Student: How does a small helical binder grip a surface where greasy and aromatic side chains lie among charged ones? It has to cover the former without stranding the latter away from water. The target is a DUF86 domain-containing protein from a Candidatus Lokiarchaeota archaeon.

Target sequence: MEQRKRTYKIYIDNAISDLVNVLKSAQRTNKVFCRSEFFSRPEETASIEISMRLETILEEIIKSKNKLLTLDEDDLATLDVALNLYRIKLFHNYSENIDANILMRLYRVHLEIRYHLMDPKYKTMIPP

Starting minibinder, 63 residues: MSRYRLKLRYFRAVYRFLRSELDEVRDRSGERARRIRRQLEVALDSIRFVIRNLLGFREERER

The two are predicted to dock like this:
């Protein structure tokens, strides 16, 4: 009954290349995490599974061409974290010179993910 | 072992990593530090929400 999990469609239209960068950056960040004191053997094992999911999502984005991404709840959560990590990296690297168009394209995708993950009452409490 | 529990360990470890980064920049001054600190706080809130939803909904159904 593995197919009983609900899936969600996310419209990624003009953010395809940005999301590719998000996912590739998350893979690199996972390697940094595994060198940290917060990742022991179980967390390292978990990060391997997460990295495999990230690669699967990346391949779906590249193949999709229809601009729709189908994700289950776990993949939504994973992509949510990847988007947050990427945004932090952008602020580290570019600070005041971040391309606002990249932020807006990623924000629209992030908002759609958040609506699927959040009770509607919470969406007014967590601004972008 | 449950894949659910494995994923929860991952997100908790990421949370602790980012919390440590926030503590490291907490007392630094300047606009760059303020922006980075703000983004870390947003990310920590987001990850805490993900952890709570995964933990709350799944554990209630798997008991």
């Amino acid at each position: 009954m593995e197919q009983r999990k609900r899936t969600y469609k996310i419209y990624i239209d003009n953010a395809i290349s940005d999301l590719v960068n998000v996912l590739k950056s998350a893979q690199r960040t996972n390697k940094v995490f595994c060198r940290s004191e917060f990742f022991s053997r179980p967390e390292e094992t978990a990060s391997i599974e997460i990295s495999m999911r990230l690669e699967t999502i990346l391949e779906e984005i590249i193949k999709s061409k229809n601009k729709l991404l189908t994700l289950d709840e776990d993949d939504l959560a994973t992509l949510d974290v990847a988007l947050n990590l990427y945004r932090i990296k952008l602020f580290h690297n570019y600070s005041e010179n971040i391309d606002a168009n990249i932020l807006m394209r990623l924000y629209r995708v992030h908002l759609e993910i958040r609506y699927h993950l959040m009770d509607p009452k919470y969406k007014t409490m967590i601004p972008p | 072992m449950s894949r659910y529990r494995l994923k929860l360990r991952y997100f908790r470890a990421v949370y602790r990593f980012l919390r440590s980064e926030l503590d490291e920049v907490r007392d630094r001054s300047g606009e760059r530090a303020r922006r980075i600190r703000r983004q870390l706080e947003v990310a920590l809130d987001s990850i805490r929400f993900v952890i709570r939803n995964l933990l709350g909904f799944r554990e209630e159904r798997e008991r």

Tutor: The binder lays two helices against that surface. All structures and binding effects here are computed, and none is measured. Each mutant is compared with the parent, meaning the best design so far.

Student: What does R32H do?

Tutor: It is predicted to bind about as well as the parent, which stays. In the binder's second helix, R32 hydrogen-bonds to the backbone of target H92 and rests against S95. Histidine touches both and bonds to S95 instead, apparently an even trade.

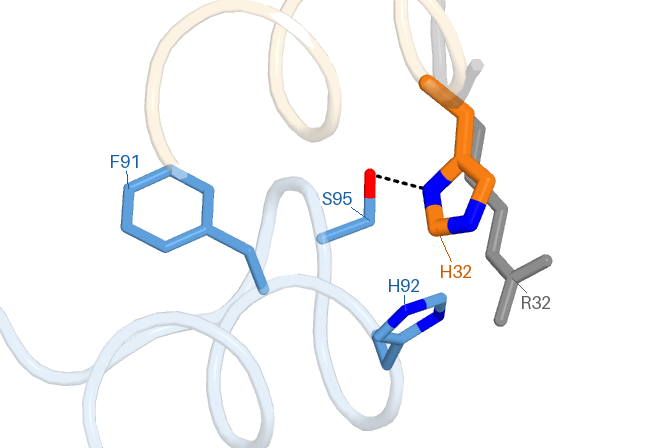
R32H beside target F91, H92 and S95, with the old side chain gray, the new one orange and target residues blue. Only one of the repeated predictions is pictured each time, with dashes for its possible hydrogen bonds; the discussion ignores those that don't recur across predictions.

Student: And R9Y/Y10L/E21Y/R52E?

Tutor: That mutant comes out far behind in the prediction. In the first helix, Y10 hydrogen-bonds to target N30 and nestles among F39, A46, S47 and I50, whereas leucine reaches only F39 and I50. Binder position 9 loses its salt bridge to target E43, Y21 gains target I88 and H92, and position 52 remains uninvolved. The losses probably outweigh the gain, but no single replacement can be blamed.

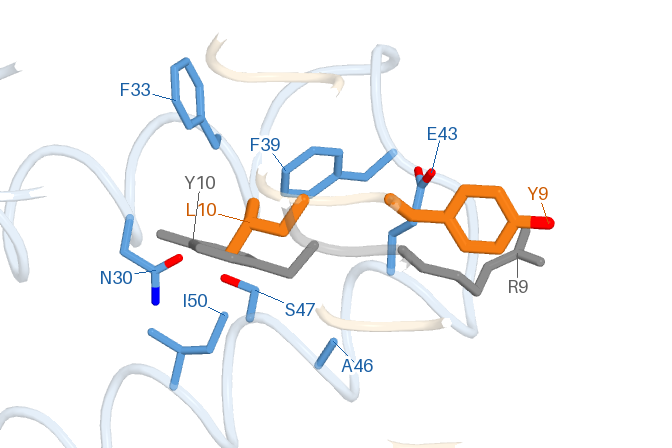
Y10L and R9Y near target N30, F39, E43 and I50.

Student: What about F49Y?

Tutor: It is predicted to bind worse. Binder F49 lies against target L117 and M118. Tyrosine keeps M118 and bonds to the D119 backbone but gives up L117. A hydroxyl must shed water to make such a bond, so it may not repay the lost hydrophobic contact.

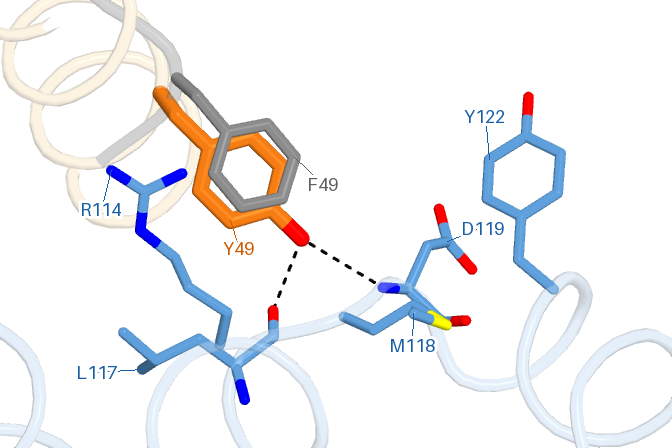
F49Y with target L117, M118 and D119.

Student: How does A13I fare?

Tutor: It falls far behind in the prediction. Binder A13 sits against target F39 and E43, and with isoleucine no reliable binding arrangement emerges. Presumably a space that suits a methyl group cannot take a branched side chain.

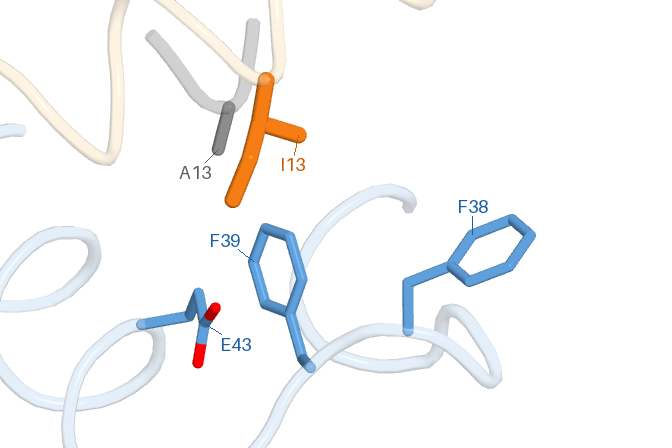
A13I beside target F38, F39 and E43.

Student: What happens with R9M/F11T/S46K/L54M?

Tutor: Predicted binding is much worse. In the parent, R9 pairs with target E43, F11 covers target A77 and V81, S46 hydrogen-bonds to target D80, N84 and R114, and L54 grazes target A77. The mutant cannot be placed with confidence, so the effects on polar and nonpolar contacts cannot be separated.

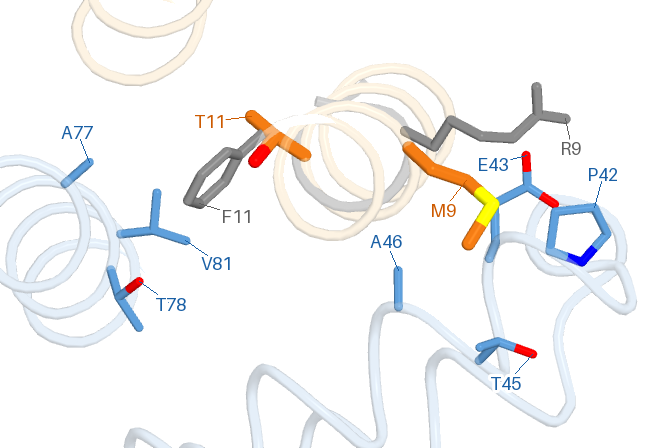
R9M and F11T, laid onto the parent's pose, near target P42, E43, A77 and V81.

Student: And R3N/K7N/A13V/Q39W?

Tutor: This also comes out far behind in the prediction. It removes the charges that pair binder R3 with target E49 and binder K7 with target D74, enlarges A13, and replaces the glutamine that bonds to target R87. Any of these could matter, and there is no trustworthy complex to inspect.

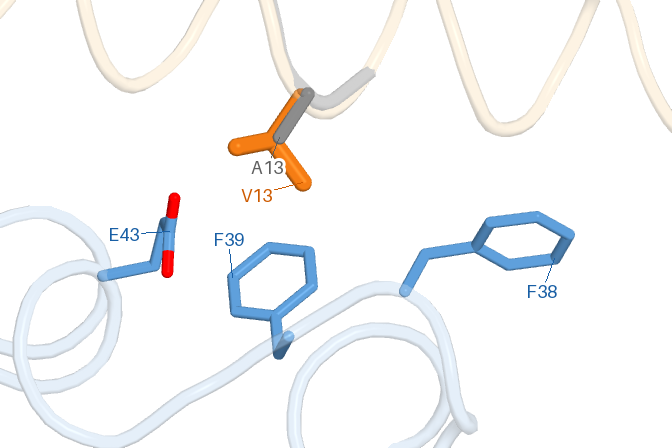
A13V with target F38, F39 and E43.

Student: What of L6W/Y10S/F17L/A43D?

Tutor: It is predicted to bind far worse, and it sits differently. Binder position 6 leaves target T45 and A46, position 10 leaves the pocket around target N30, and position 17 moves from target F33, S36 and F38 to L111. Where binder A43 touched target N84, aspartate pairs with R87 and R114. Those salt bridges seem a poor substitute for the original packing.

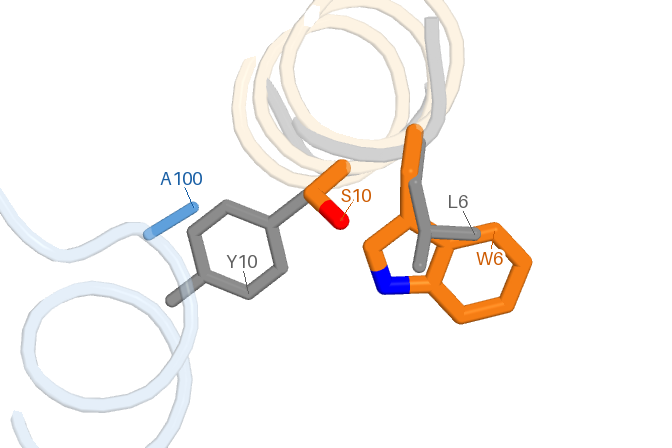
Y10S and L6W with target A100, the old binder laid onto the new pose.

Student: What does S46A do alone?

Tutor: It drops far behind in the prediction. The serine hydroxyl bonds to target D80, N84 and R114, which alanine only brushes. In this parent's arrangement, losing it probably leaves those polar groups less well satisfied.

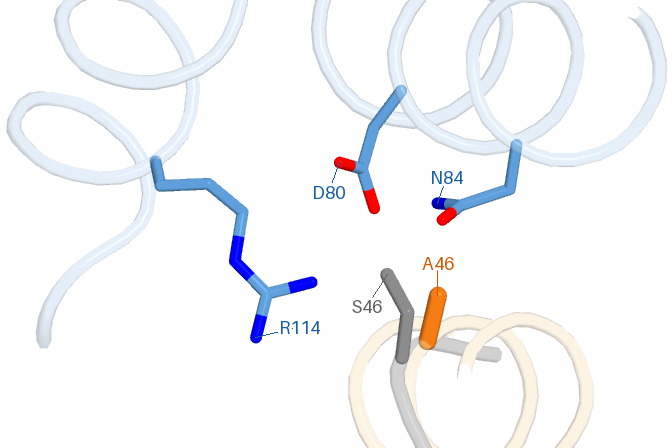
S46A facing target D80, N84 and R114.

Student: How about F17E?

Tutor: The prediction puts it behind. Glutamate still touches target F33 and F38 but loses S36, the binder shifts, and its R9 no longer pairs with target E43. A carboxylate is likely an unwelcome neighbour for these aromatic rings.

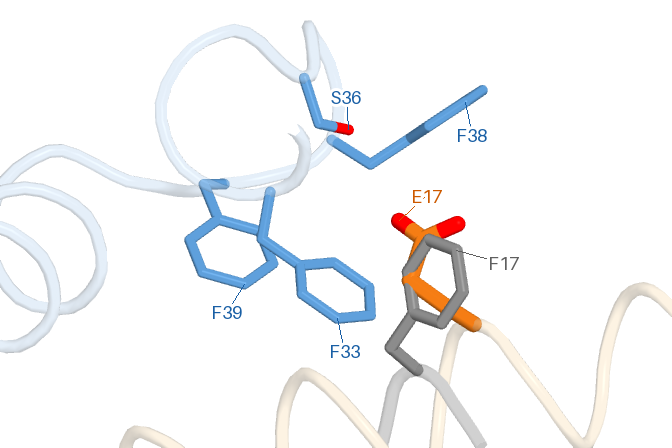
F17E near target F33, S36 and F38, the old binder laid onto the new pose.

Student: And K7A?

Tutor: It is predicted to bind much worse. Binder K7 lies against target D74 and forms a salt bridge with it, while the alanine mutant finds no convincing placement. Charge and reach vanish together, so either could be responsible.

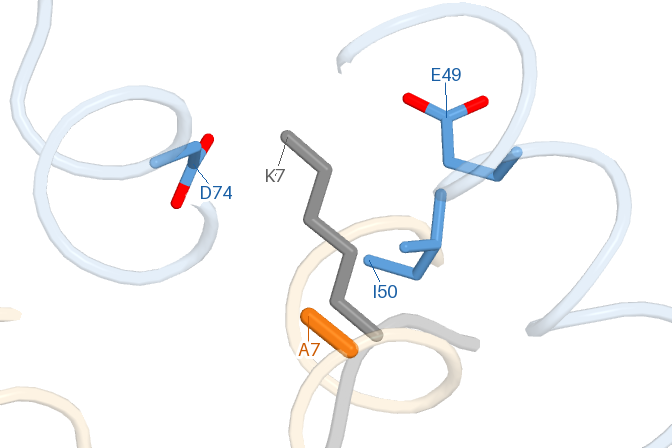
K7A with target E49, I50 and D74.

Student: What comes of Q39E?

Tutor: It comes out behind in the prediction. Glutamine's hydrogen bond to target R87 becomes a salt bridge, and the glutamate lies against I88 and F91. These contacts look reasonable and do not explain the decline.

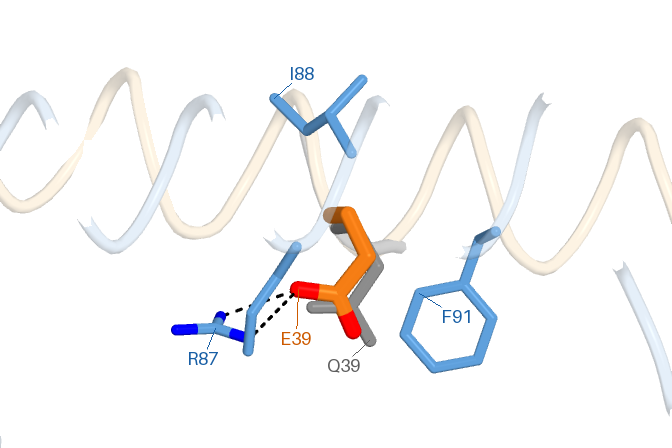
Q39E beside target R87, I88 and F91.

Student: And Y10K?

Tutor: Far worse binding is predicted, with no dependable pose. Lysine probably cannot imitate a flat ring that fits against target F39 and I50 while presenting a hydroxyl to N30.

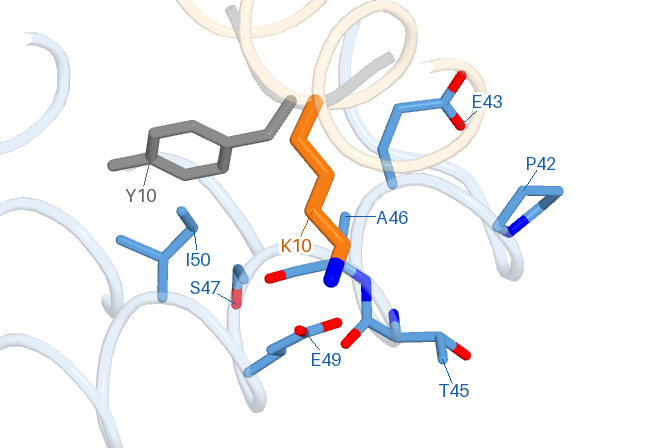
Y10K, laid onto the parent's pose, near target A46, S47 and I50.

Student: What does F57R do?

Tutor: It comes out ahead in the prediction and becomes the parent. F57, late in the binder's second helix, has no lasting target contact, but arginine forms salt bridges with target E73 and D74. Although binder R58 loses its own bridge to E73, the added positive charge appears to suit this acidic patch.

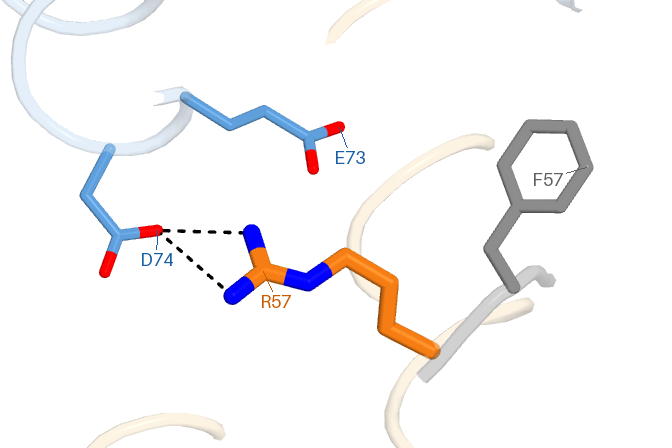
F57R with target E73 and D74.

Student: How does Y10R fare?

Tutor: It lands far behind the new parent in the prediction, without a credible pose. Arginine is flat at its tip and donates hydrogen bonds, but its charge probably suits the largely nonpolar pocket at target F39 and I50 no better than lysine's.

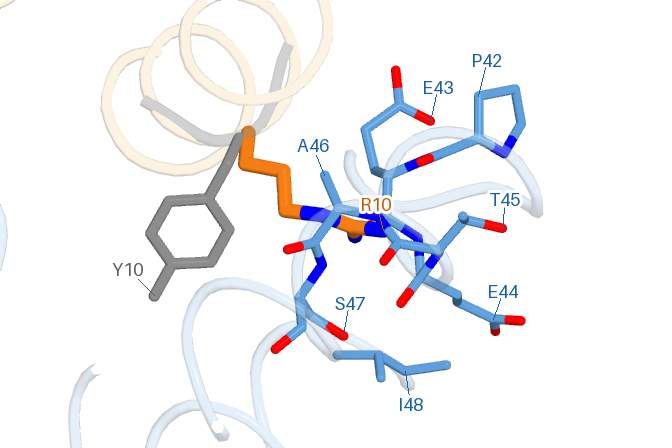
Y10R, laid onto the parent's pose, near target E43, A46 and S47.

Student: And K7Y?

Tutor: This mutant is predicted to bind better and is carried forward. Tyrosine gives up the salt bridge to target D74 and settles against I50, A77 and V81. The binder shifts: its Y4 now bonds to target D74, its Y10 reaches L85 and its F11 reaches N84, while its L18 leaves L85 and I88. Taken with K7A, this suggests that position 7 needs enough side chain to engage the target, though not necessarily a charge.

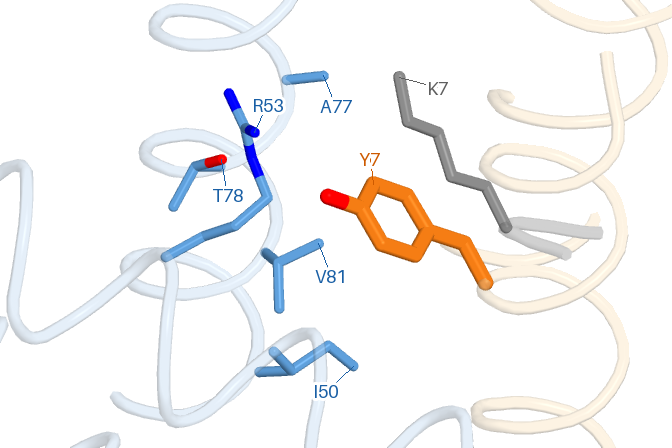
K7Y near target I50, A77 and V81, the old binder laid onto the new pose.

Student: What about R38G?

Tutor: It comes out level in the prediction, so arginine stays. Binder R38 leans on target F91, which glycine hardly reaches. That contact seems to contribute little.

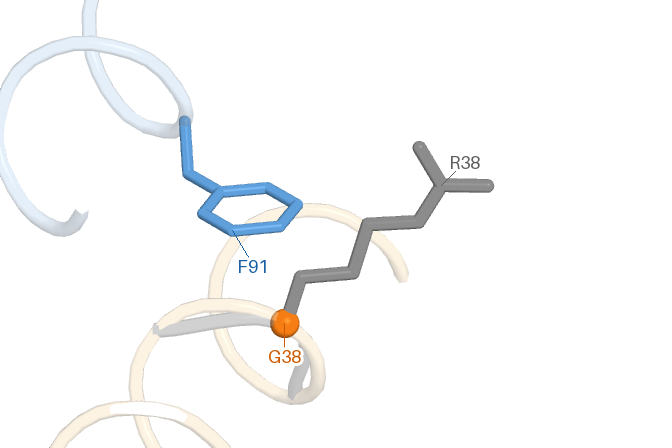
R38G beside target F91.

Student: And Q39D/V42R/N53Y/R61D?

Tutor: It is predicted to bind far worse. Binder V42 fits among target N84, R87, I88 and F91, whereas arginine loses that packing and brings a like charge close to R87. Binder D39 loses the bond to the backbone of target I88, Y53 trades target M118 and D119 for E73 and L117, and D61 makes only glancing contact. The binder also shifts, pulling its Y7 off target A77 and V81. Repulsion is a plausible contributor, but nothing isolates it.

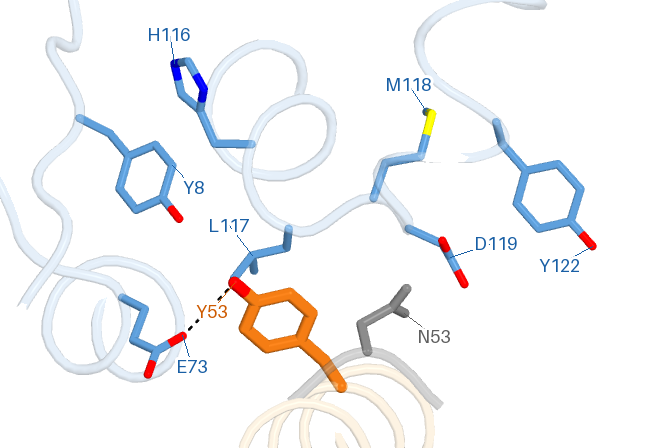
N53Y with target E73, L117, M118 and D119.

Student: What does R63Q change?

Tutor: Predicted binding is essentially unchanged, and the parent stays. This terminal binder residue has no stable partner as arginine and merely skims target R4 as glutamine.

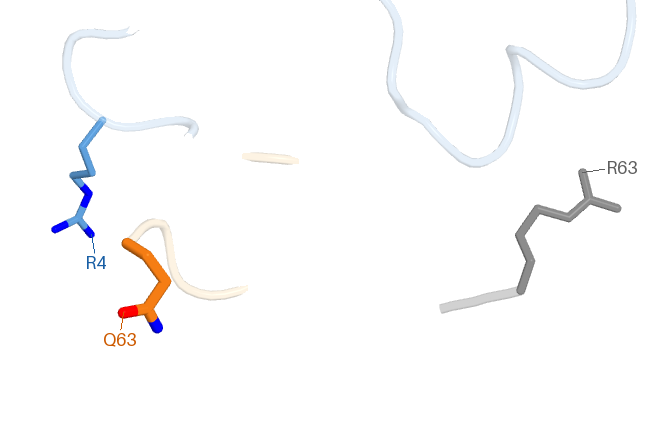
R63Q near target R4, the old binder laid onto the new pose.

Student: How about F17V/S46A/I51E/R63Q?

Tutor: It comes out ahead in the prediction, and all four replacements are kept. Binder V17 still touches target F33 and F38, and binder L18 now reaches F33 too. Positions 51 and 63 have no firm target contact. In this parent, S46 hydrogen-bonds only to target N84, which alanine still touches, so the hydroxyl may matter less than it did at the start. The gain cannot be assigned to any one replacement.

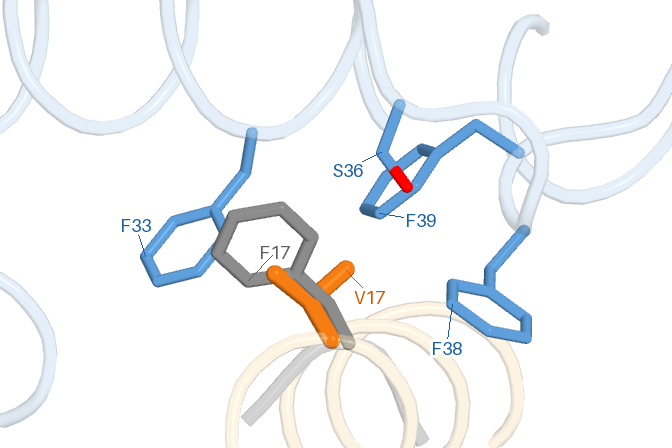
F17V with target F33, S36, F38 and F39.

Student: Which design is best overall?

Tutor: That one, which carries K7Y/F17V/S46A/I51E/F57R/R63Q. It is predicted to bind far better than the start, with a confidently modelled interface.

Its sequence: MSRYRLYLRYFRAVYRVLRSELDEVRDRSGERARRIRRQLEVALDAIRFVERNLLGRREEREQ

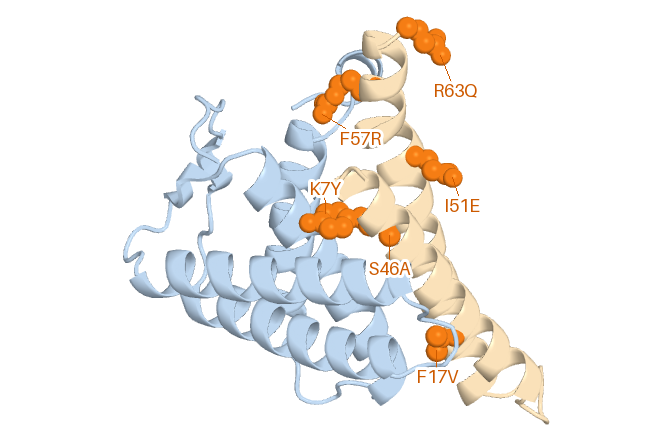
The whole final complex, with the target pale blue, the binder pale orange and side chains that differ from the start as orange spheres.

Student: So what does this target want from a binder?

Tutor: On the binder's first helix, the predictions favor tyrosine at 10 for the pocket at target N30, F39 and I50, and tyrosine at 7 against target I50, A77 and V81. They also favor a small residue at 13 and a nonpolar one at 17, beside target F33 and F38.

On the second helix, they favor glutamine over glutamate at 39, phenylalanine at 49 against target L117, and arginine at 57 near target E73. Position 46 is small in every parent, and its need for a hydroxyl seems to depend on the pose.

They argue against charge at 10, bulk at 13, an acid at 17 and, less certainly, a positive charge at 42 beside target R87.